Client: My target is a DUF3303 domain-containing protein from Halobacteria: MLFLTYWKVNESMPVEDRNEIAMELTREQQFPPDGVELVRWDGTPDGWGIALMEADDFAAVNNALNMWRTAAGTSAFFEETKTAPAAPTEDIIAQQAAMLEDSPAE

The starting design is a 92-residue minibinder: SPYSAAELSPYRDFAESLVDAALKNNPDLSRDEAREKVKEALKRLLAPGGLDDPALLDEVRSVFGPVMAGAMRRDARNRPDALQAFYDRFLA

Backbone model:
């Protein structure tokens, strides 16, 4: 099941600390956790980005995000996150088109 | 103390996360033993020279794992007075 996450880092946390957390999580093979595949993981210079994750359920995705939150200790790693189930836009369009064909005209 | 209970509330959640990490990395510990590990580690990290002691940092990493040991080290470095106030009020 595919999930799309938008994330924005907490810029009040020093970049050095955010980088240290990232190195601890990635170099110690802690992230991504078992049960999550990172299909895509992109950041921008403005401290926001996306993660496209394959997982069985939202709980597995939320656990992956919580690794970053707990690594921040008493700080917040993220200013904001937003996660939702996702599919390729072409597949959503095709499914909607098929639904309109099967529905009575009203 | 210059810190209110509300200002120290995030430290209670952090301490519980540390207990959970100690139990995960040391499955034979009781929860009370894990709490004592947290208390001892915070006291030693806050003591003069604690953050500069490689043997202490290695021990903390062994008990709590690399990620939570990093979190403890960063909080002790960046907010030592608030962490000390939490320790004095809720752990001592």
């Amino acid at each position: 099941m595919l999930f799309l996450t938008y994330w924005k880092v907490n810029e009040s946390m020093p970049v050095e600390d955010r980088n240290e957390i990232a190195m601890e999580l990635t170099r110690e093979q802690q992230f991504p956790p078992d049960g999550v595949e990172l299909v895509r993981w992109d950041g921008t210079p403005d401290g926001w980005g996306i993660a496209l994750m394959e997982a069985d359920d939202f709980a597995a995705v939320n656990n992956a995000l919580n690794m970053w939150r707990t690594a921040a200790g008493t700080s917040a790693f993220f200013e904001e996150t937003k996660t939702a189930p996702a599919a390729p836009t072409e597949d959503i369009i095709a499914q909607q088109a098929a639904m309109l064909e099967d529905s009575p005209a009203e | 103390s210059p810190y209110s209970a509300a200002e120290l509330s995030p430290y209670r959640d952090f301490a519980e996360s540390l207990v959970d990490a100690a139990l995960k990395n040391n499955p034979d510990l009781s929860r009370d033993e894990a709490r004592e590990k947290v208390k001892e580690a915070l006291k030693r990290l806050l003591a003069p020279g604690g953050l500069d002691d490689p043997a202490l940092l290695d021990e903390v990493r062994s008990v709590f794992g690399p990620v939570m040991a990093g979190a403890m080290r960063r909080d002790a470095r960046n907010r030592p007075d608030a962490l000390q106030a939490f320790y004095d009020r809720f752990l001592a």

How does it sit?

Consultant: Mostly through its fourth helix. Binder Arg61, Arg73, Arg74 and Arg77 face an acidic stretch of the target: Asp17, Glu20, Glu24 and Glu28. Binder Val67 and Met68 pack against target helices, while binder Tyr11, Phe14, Asp75 and Arg79 meet the target's Gly73 to Ser75 loop. Every structure and outcome here is computed, not measured.

Client: Binder Arg74 packs on target Asp17 and Ile21, forms salt bridges with Glu20 and Glu24, and hydrogen-bonds to the Ala71 backbone. Compare Arg74 to Tyr with the starting design: which binds more tightly?

Consultant: The starting design, by a wide predicted margin. The variant has no reliable placement on the target. Tyrosine presumably cannot replace the charge pairing.

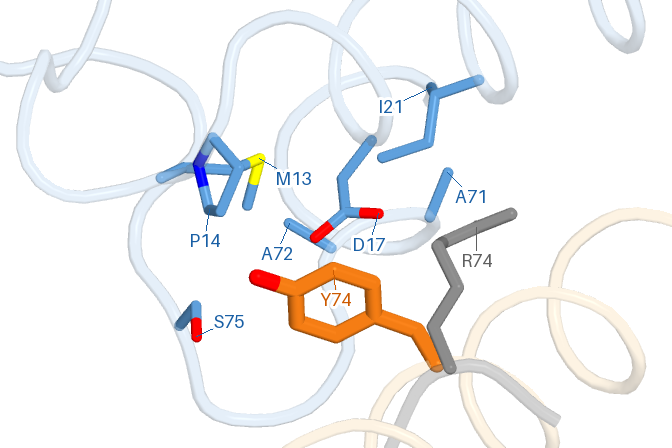
Arg74 to Tyr near target Asp17, Ile21 and Ala71, with the old side chain gray, the new one orange and target residues blue. Dashes in these pictures mark polar contacts in a single prediction; only those that persist from model to model count as bonds in the text.

Client: If Arg74 to Phe were the only difference, replacing those same contacts, would binding remain the same?

Consultant: No, it is predicted to fall sharply, again without a trustworthy pose. A nonpolar ring probably suits these acidic neighbors poorly.

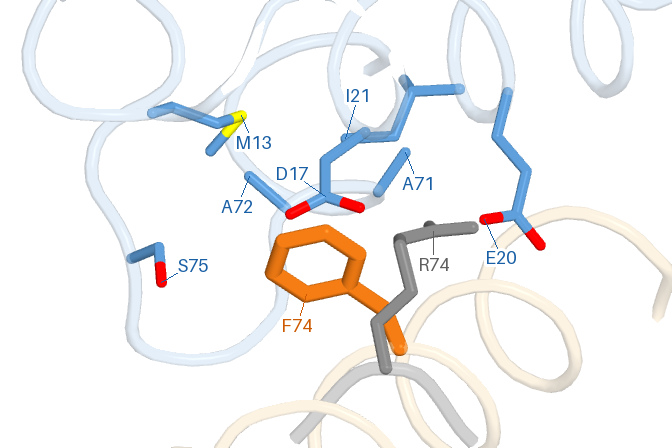
Arg74 to Phe near target Asp17, Glu20 and Ile21.

Client: Were the binder to carry Arg74 to Gln at that salt-bridging position, how would it fare?

Consultant: Likely far worse, and its placement is uncertain. Glutamine can donate hydrogen bonds but is shorter and neutral, so polarity alone seems insufficient.

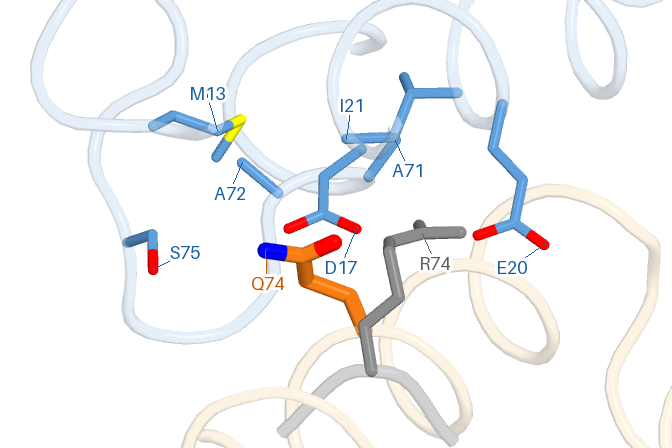
Arg74 to Gln near target Asp17, Glu20 and Ala71.

Client: Arg74 also packs on target Ile21. True or false: Arg74 to Leu would boost affinity.

Consultant: False; predicted affinity drops steeply. Leucine touches only target Asp17, and binder Arg73 loses its salt bridge to target Glu24. Minor new packing elsewhere apparently cannot compensate.

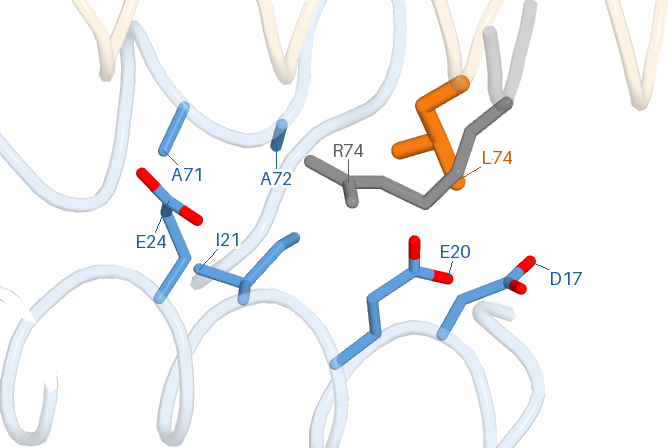
Arg74 to Leu near target Asp17, Ile21 and Glu24.

Client: Binder Tyr11, in the first helix, packs on target Thr74. What happens to binding with Tyr11 to Phe?

Consultant: It likely goes up, making this the current lead. The ring still packs on target Thr74, binder Pro10 joins it, and binder Arg79 gains a hydrogen bond to that threonine's backbone. Shedding the hydroxyl may let the loop settle closer.

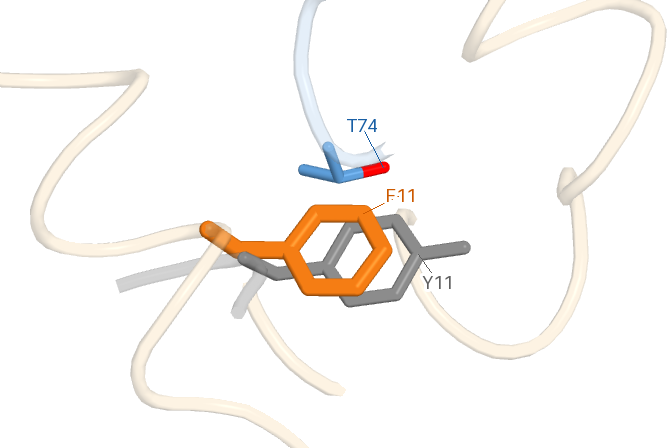
Tyr11 to Phe beside target Thr74.

Client: With Phe11 in place, I'm thinking about Arg74 to Met, where arginine pairs with target Glu20 and Glu24. Worth it?

Consultant: Probably not; binding is predicted to fall a long way. Methionine packs on target Asp17, Glu20 and Ile21, but the position's salt bridges and backbone hydrogen bond disappear, and binder Val67 leaves target Glu24 and Leu25. Length without charge seems inadequate.

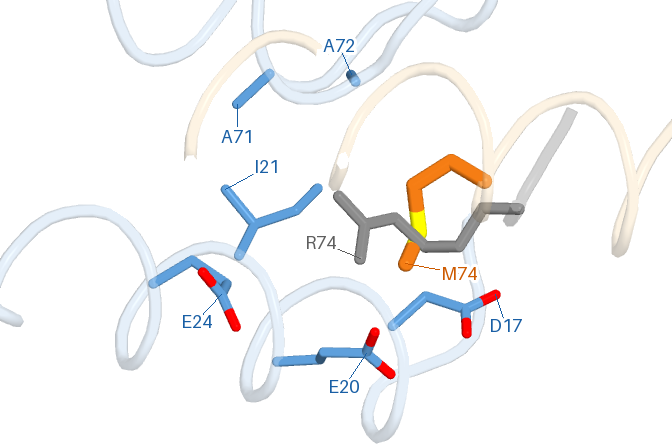
Arg74 to Met near target Asp17, Glu20 and Ile21.

Client: Compare Arg74 to Leu, now alongside Phe11, with the current lead and its arginine contacts. Which binds more tightly?

Consultant: The current lead is predicted to. Leucine packs on target Asp17 and Ile21, but cannot make arginine's polar contacts, the likely cost. Binder Arg79 also loses its hydrogen bond to target Ser75.

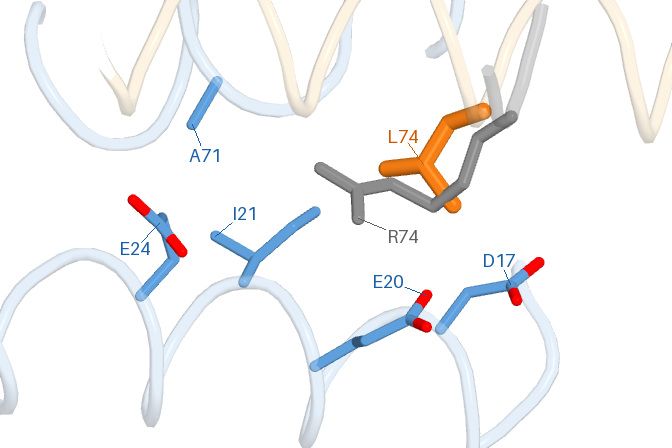
Arg74 to Leu near target Asp17, Ile21 and Glu24.

Client: Binder Val19, in the first helix, has no lasting contact with the target. If Val19 to Ile were the only difference, would binding remain the same?

Consultant: No, it is predicted to increase, and the current lead now carries Phe11 and Ile19. Isoleucine makes no steady target contact either, so contacts don't explain this. Better packing within the binder is only a guess.

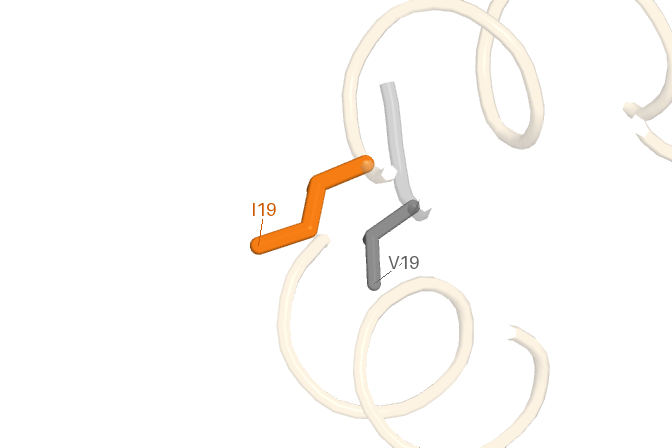
Val19 to Ile, with no target residue close enough to draw.

Client: Binder Asn78, ending the fourth helix, hydrogen-bonds to target Asp17. How would Asn78 to Arg fare?

Consultant: Likely on par with the current lead, so Asn78 stays. The arginine forms a salt bridge with target Asp17 and packs on Pro14, while binder Arg77 reaches target Glu20. Perhaps the extra charge adds little because Arg77 already pairs with Asp17.

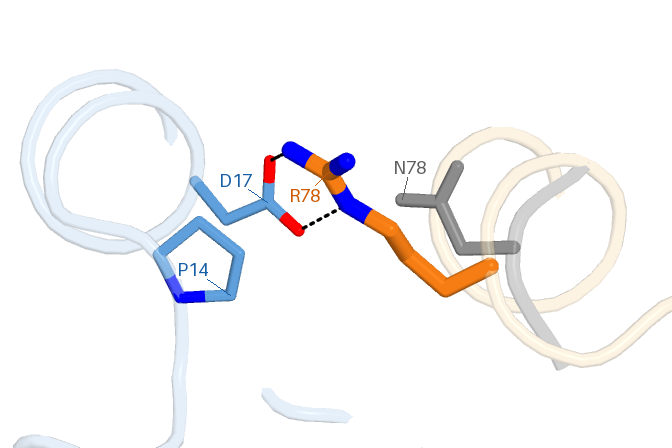
Asn78 to Arg near target Pro14 and Asp17.

Client: Binder Asp75 packs on target Gly73 and Thr74, hydrogen-bonding to the threonine's side chain and backbone. True or false: Asp75 to Glu would boost affinity.

Consultant: True, predicted affinity rises, and Glu75 joins the current lead. It keeps the contacts with target Thr74, though not Gly73. Binder Arg77 gains a salt bridge to target Glu20, while binder Arg79 loses its backbone hydrogen bond. The longer side chain may hold the loop while letting the helix sit more comfortably.

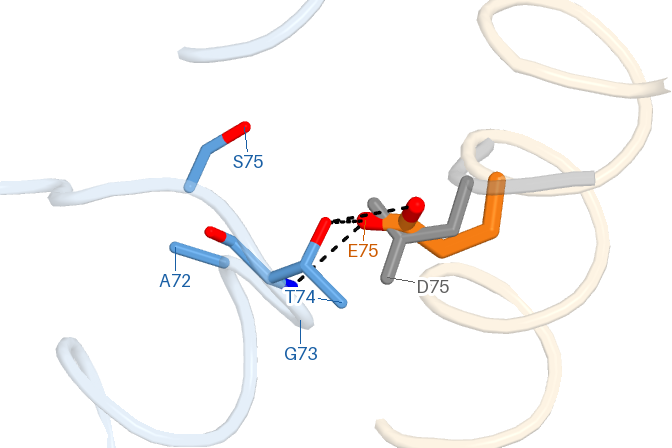
Asp75 to Glu beside target Gly73, Thr74 and Ser75.

Client: In this lead, Arg74 still spans target Asp17 to Glu24. What happens with Arg74 to Ile?

Consultant: Binding likely goes down substantially. Isoleucine touches only target Ile21, and binder Pro66 and Val67 lose target Glu28 and Glu24, respectively. A short nonpolar side chain apparently cannot secure this helix.

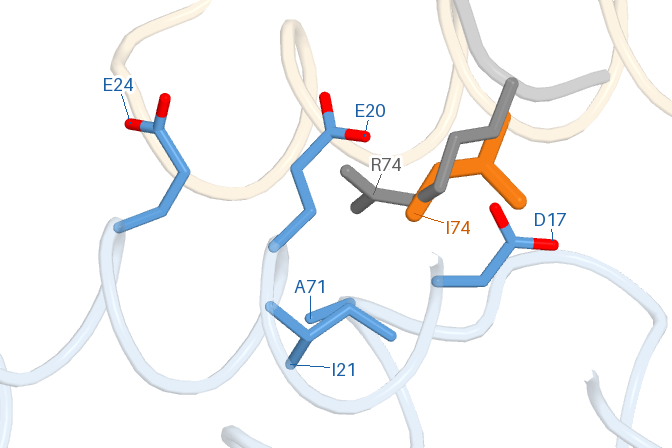
Arg74 to Ile near target Glu20, Ile21 and Glu24.

Client: Is Arg74 to Gln worth it on this lead, where arginine still bonds to the target Ala71 backbone?

Consultant: Probably not; a large loss is predicted, with no dependable pose. The mutations carried so far don't seem to make the charge dispensable.

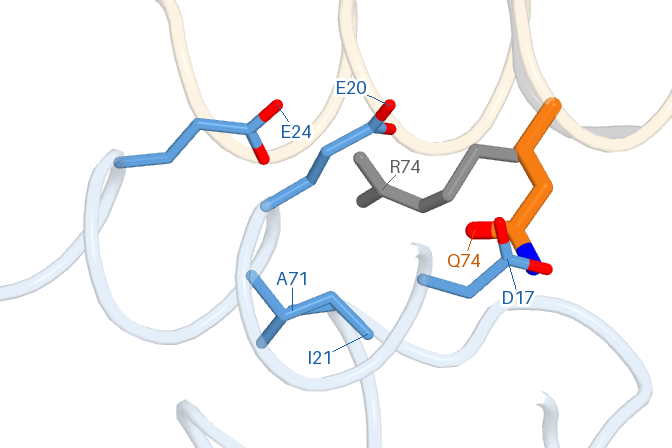
Arg74 to Gln, laid onto the earlier design's pose, near target Glu20, Glu24 and Ala71.

Client: Compare Arg74 to Tyr with the current lead, whose arginine pairs with the target's glutamates. Which binds more tightly?

Consultant: The current lead, by far, in the predictions. The variant's position is again unresolved, and a hydroxyl on a rigid ring is probably a poor substitute for arginine's charged tip.

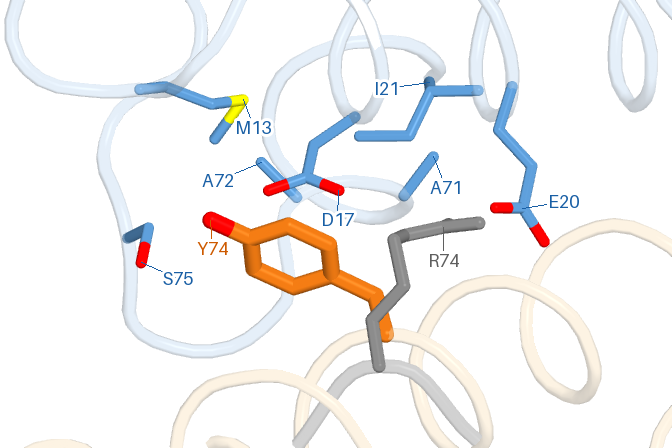
Arg74 to Tyr near target Asp17, Glu20 and Ile21.

Client: Binder Gly70, in the fourth helix, just grazes target Glu24. If Gly70 to Leu were the only difference, would binding remain the same?

Consultant: No, it is expected to decrease. Leucine packs on target Ile21 and Glu24, but binder Pro66 loses target Glu28, and binder Val67 shifts from target Glu24 toward Met67 and Thr70. The bulk may push the helix out of its preferred seat.

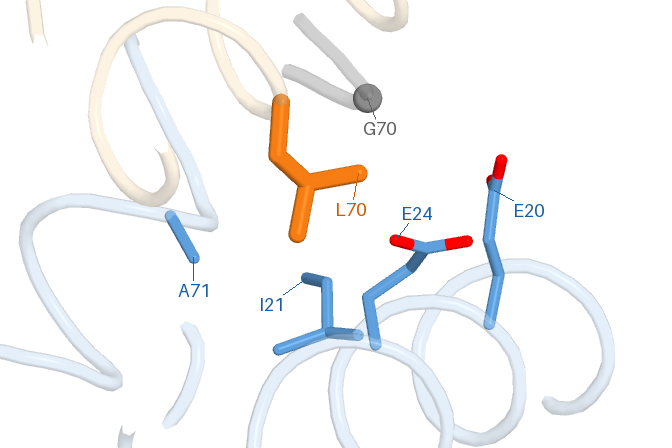
Gly70 to Leu near target Ile21 and Glu24.

Client: Were the binder to carry Arg74 to His, facing arginine's partners Glu20 and Glu24 on the target, how would it fare?

Consultant: Likely much worse than the current lead, with no convincing placement. Histidine is shorter and mostly uncharged at neutral pH, which probably rules out the same pairing.

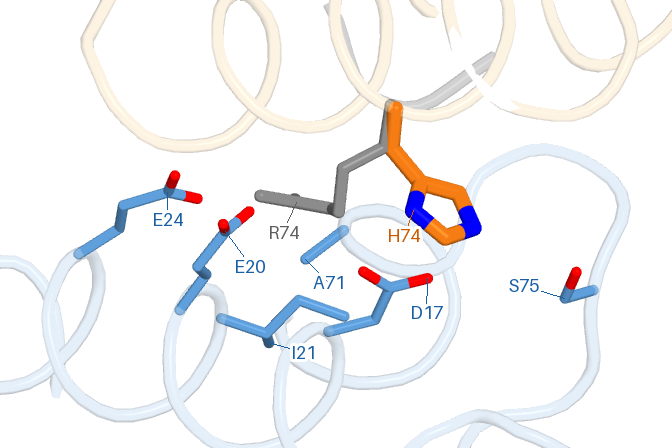
Arg74 to His, laid onto the earlier design's pose, near target Glu20, Glu24 and Ala71.

Client: True or false: Arg74 to Leu would boost this lead's affinity, given arginine's mix of packing and polar contacts.

Consultant: False; modelled affinity falls heavily. Leucine retains packing on target Asp17 and Ile21 but none of the polar contacts, and binder Pro66 and Val67 slip off target Glu28 and Glu24. Packing alone again looks insufficient.

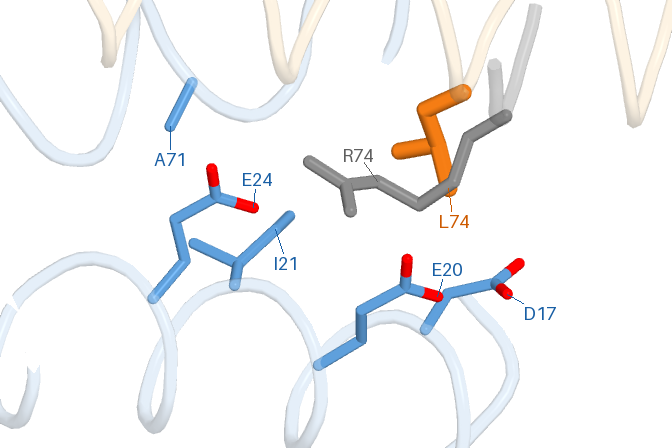
Arg74 to Leu near target Asp17, Ile21 and Glu24.

Client: Which design is best overall?

Consultant: The one carrying Tyr11 to Phe, Val19 to Ile and Asp75 to Glu: SPYSAAELSPFRDFAESLIDAALKNNPDLSRDEAREKVKEALKRLLAPGGLDDPALLDEVRSVFGPVMAGAMRREARNRPDALQAFYDRFLA

It is predicted to bind far better than the starting design, with a confidently modelled interface.

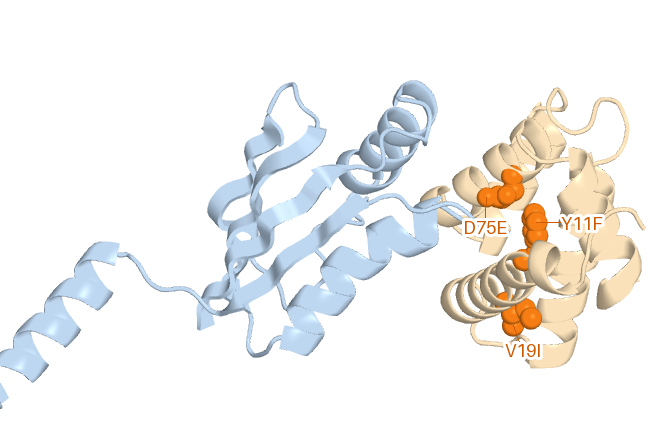
The final complex, with the target pale blue, the binder pale orange and side chains that differ from the start as orange spheres.

Client: So what does this target want from a binder?

Consultant: Above all, the predictions favor arginine at binder position 74, which packs on target Ile21 while reaching Glu20, Glu24 and the Ala71 backbone. Binder Arg61, Arg73 and Arg77 add salt bridges along the acidic stretch, and Val67 and Met68 add nonpolar packing, though none of these was varied.

Around target Thr74, they favor phenylalanine at binder position 11 and hydrogen-bonding glutamate at 75. Away from the interface, isoleucine is preferred to valine at 19, while asparagine and arginine look equivalent at 78. They argue against leucine's bulk in place of binder Gly70, and against aromatic, aliphatic or neutral polar replacements for Arg74.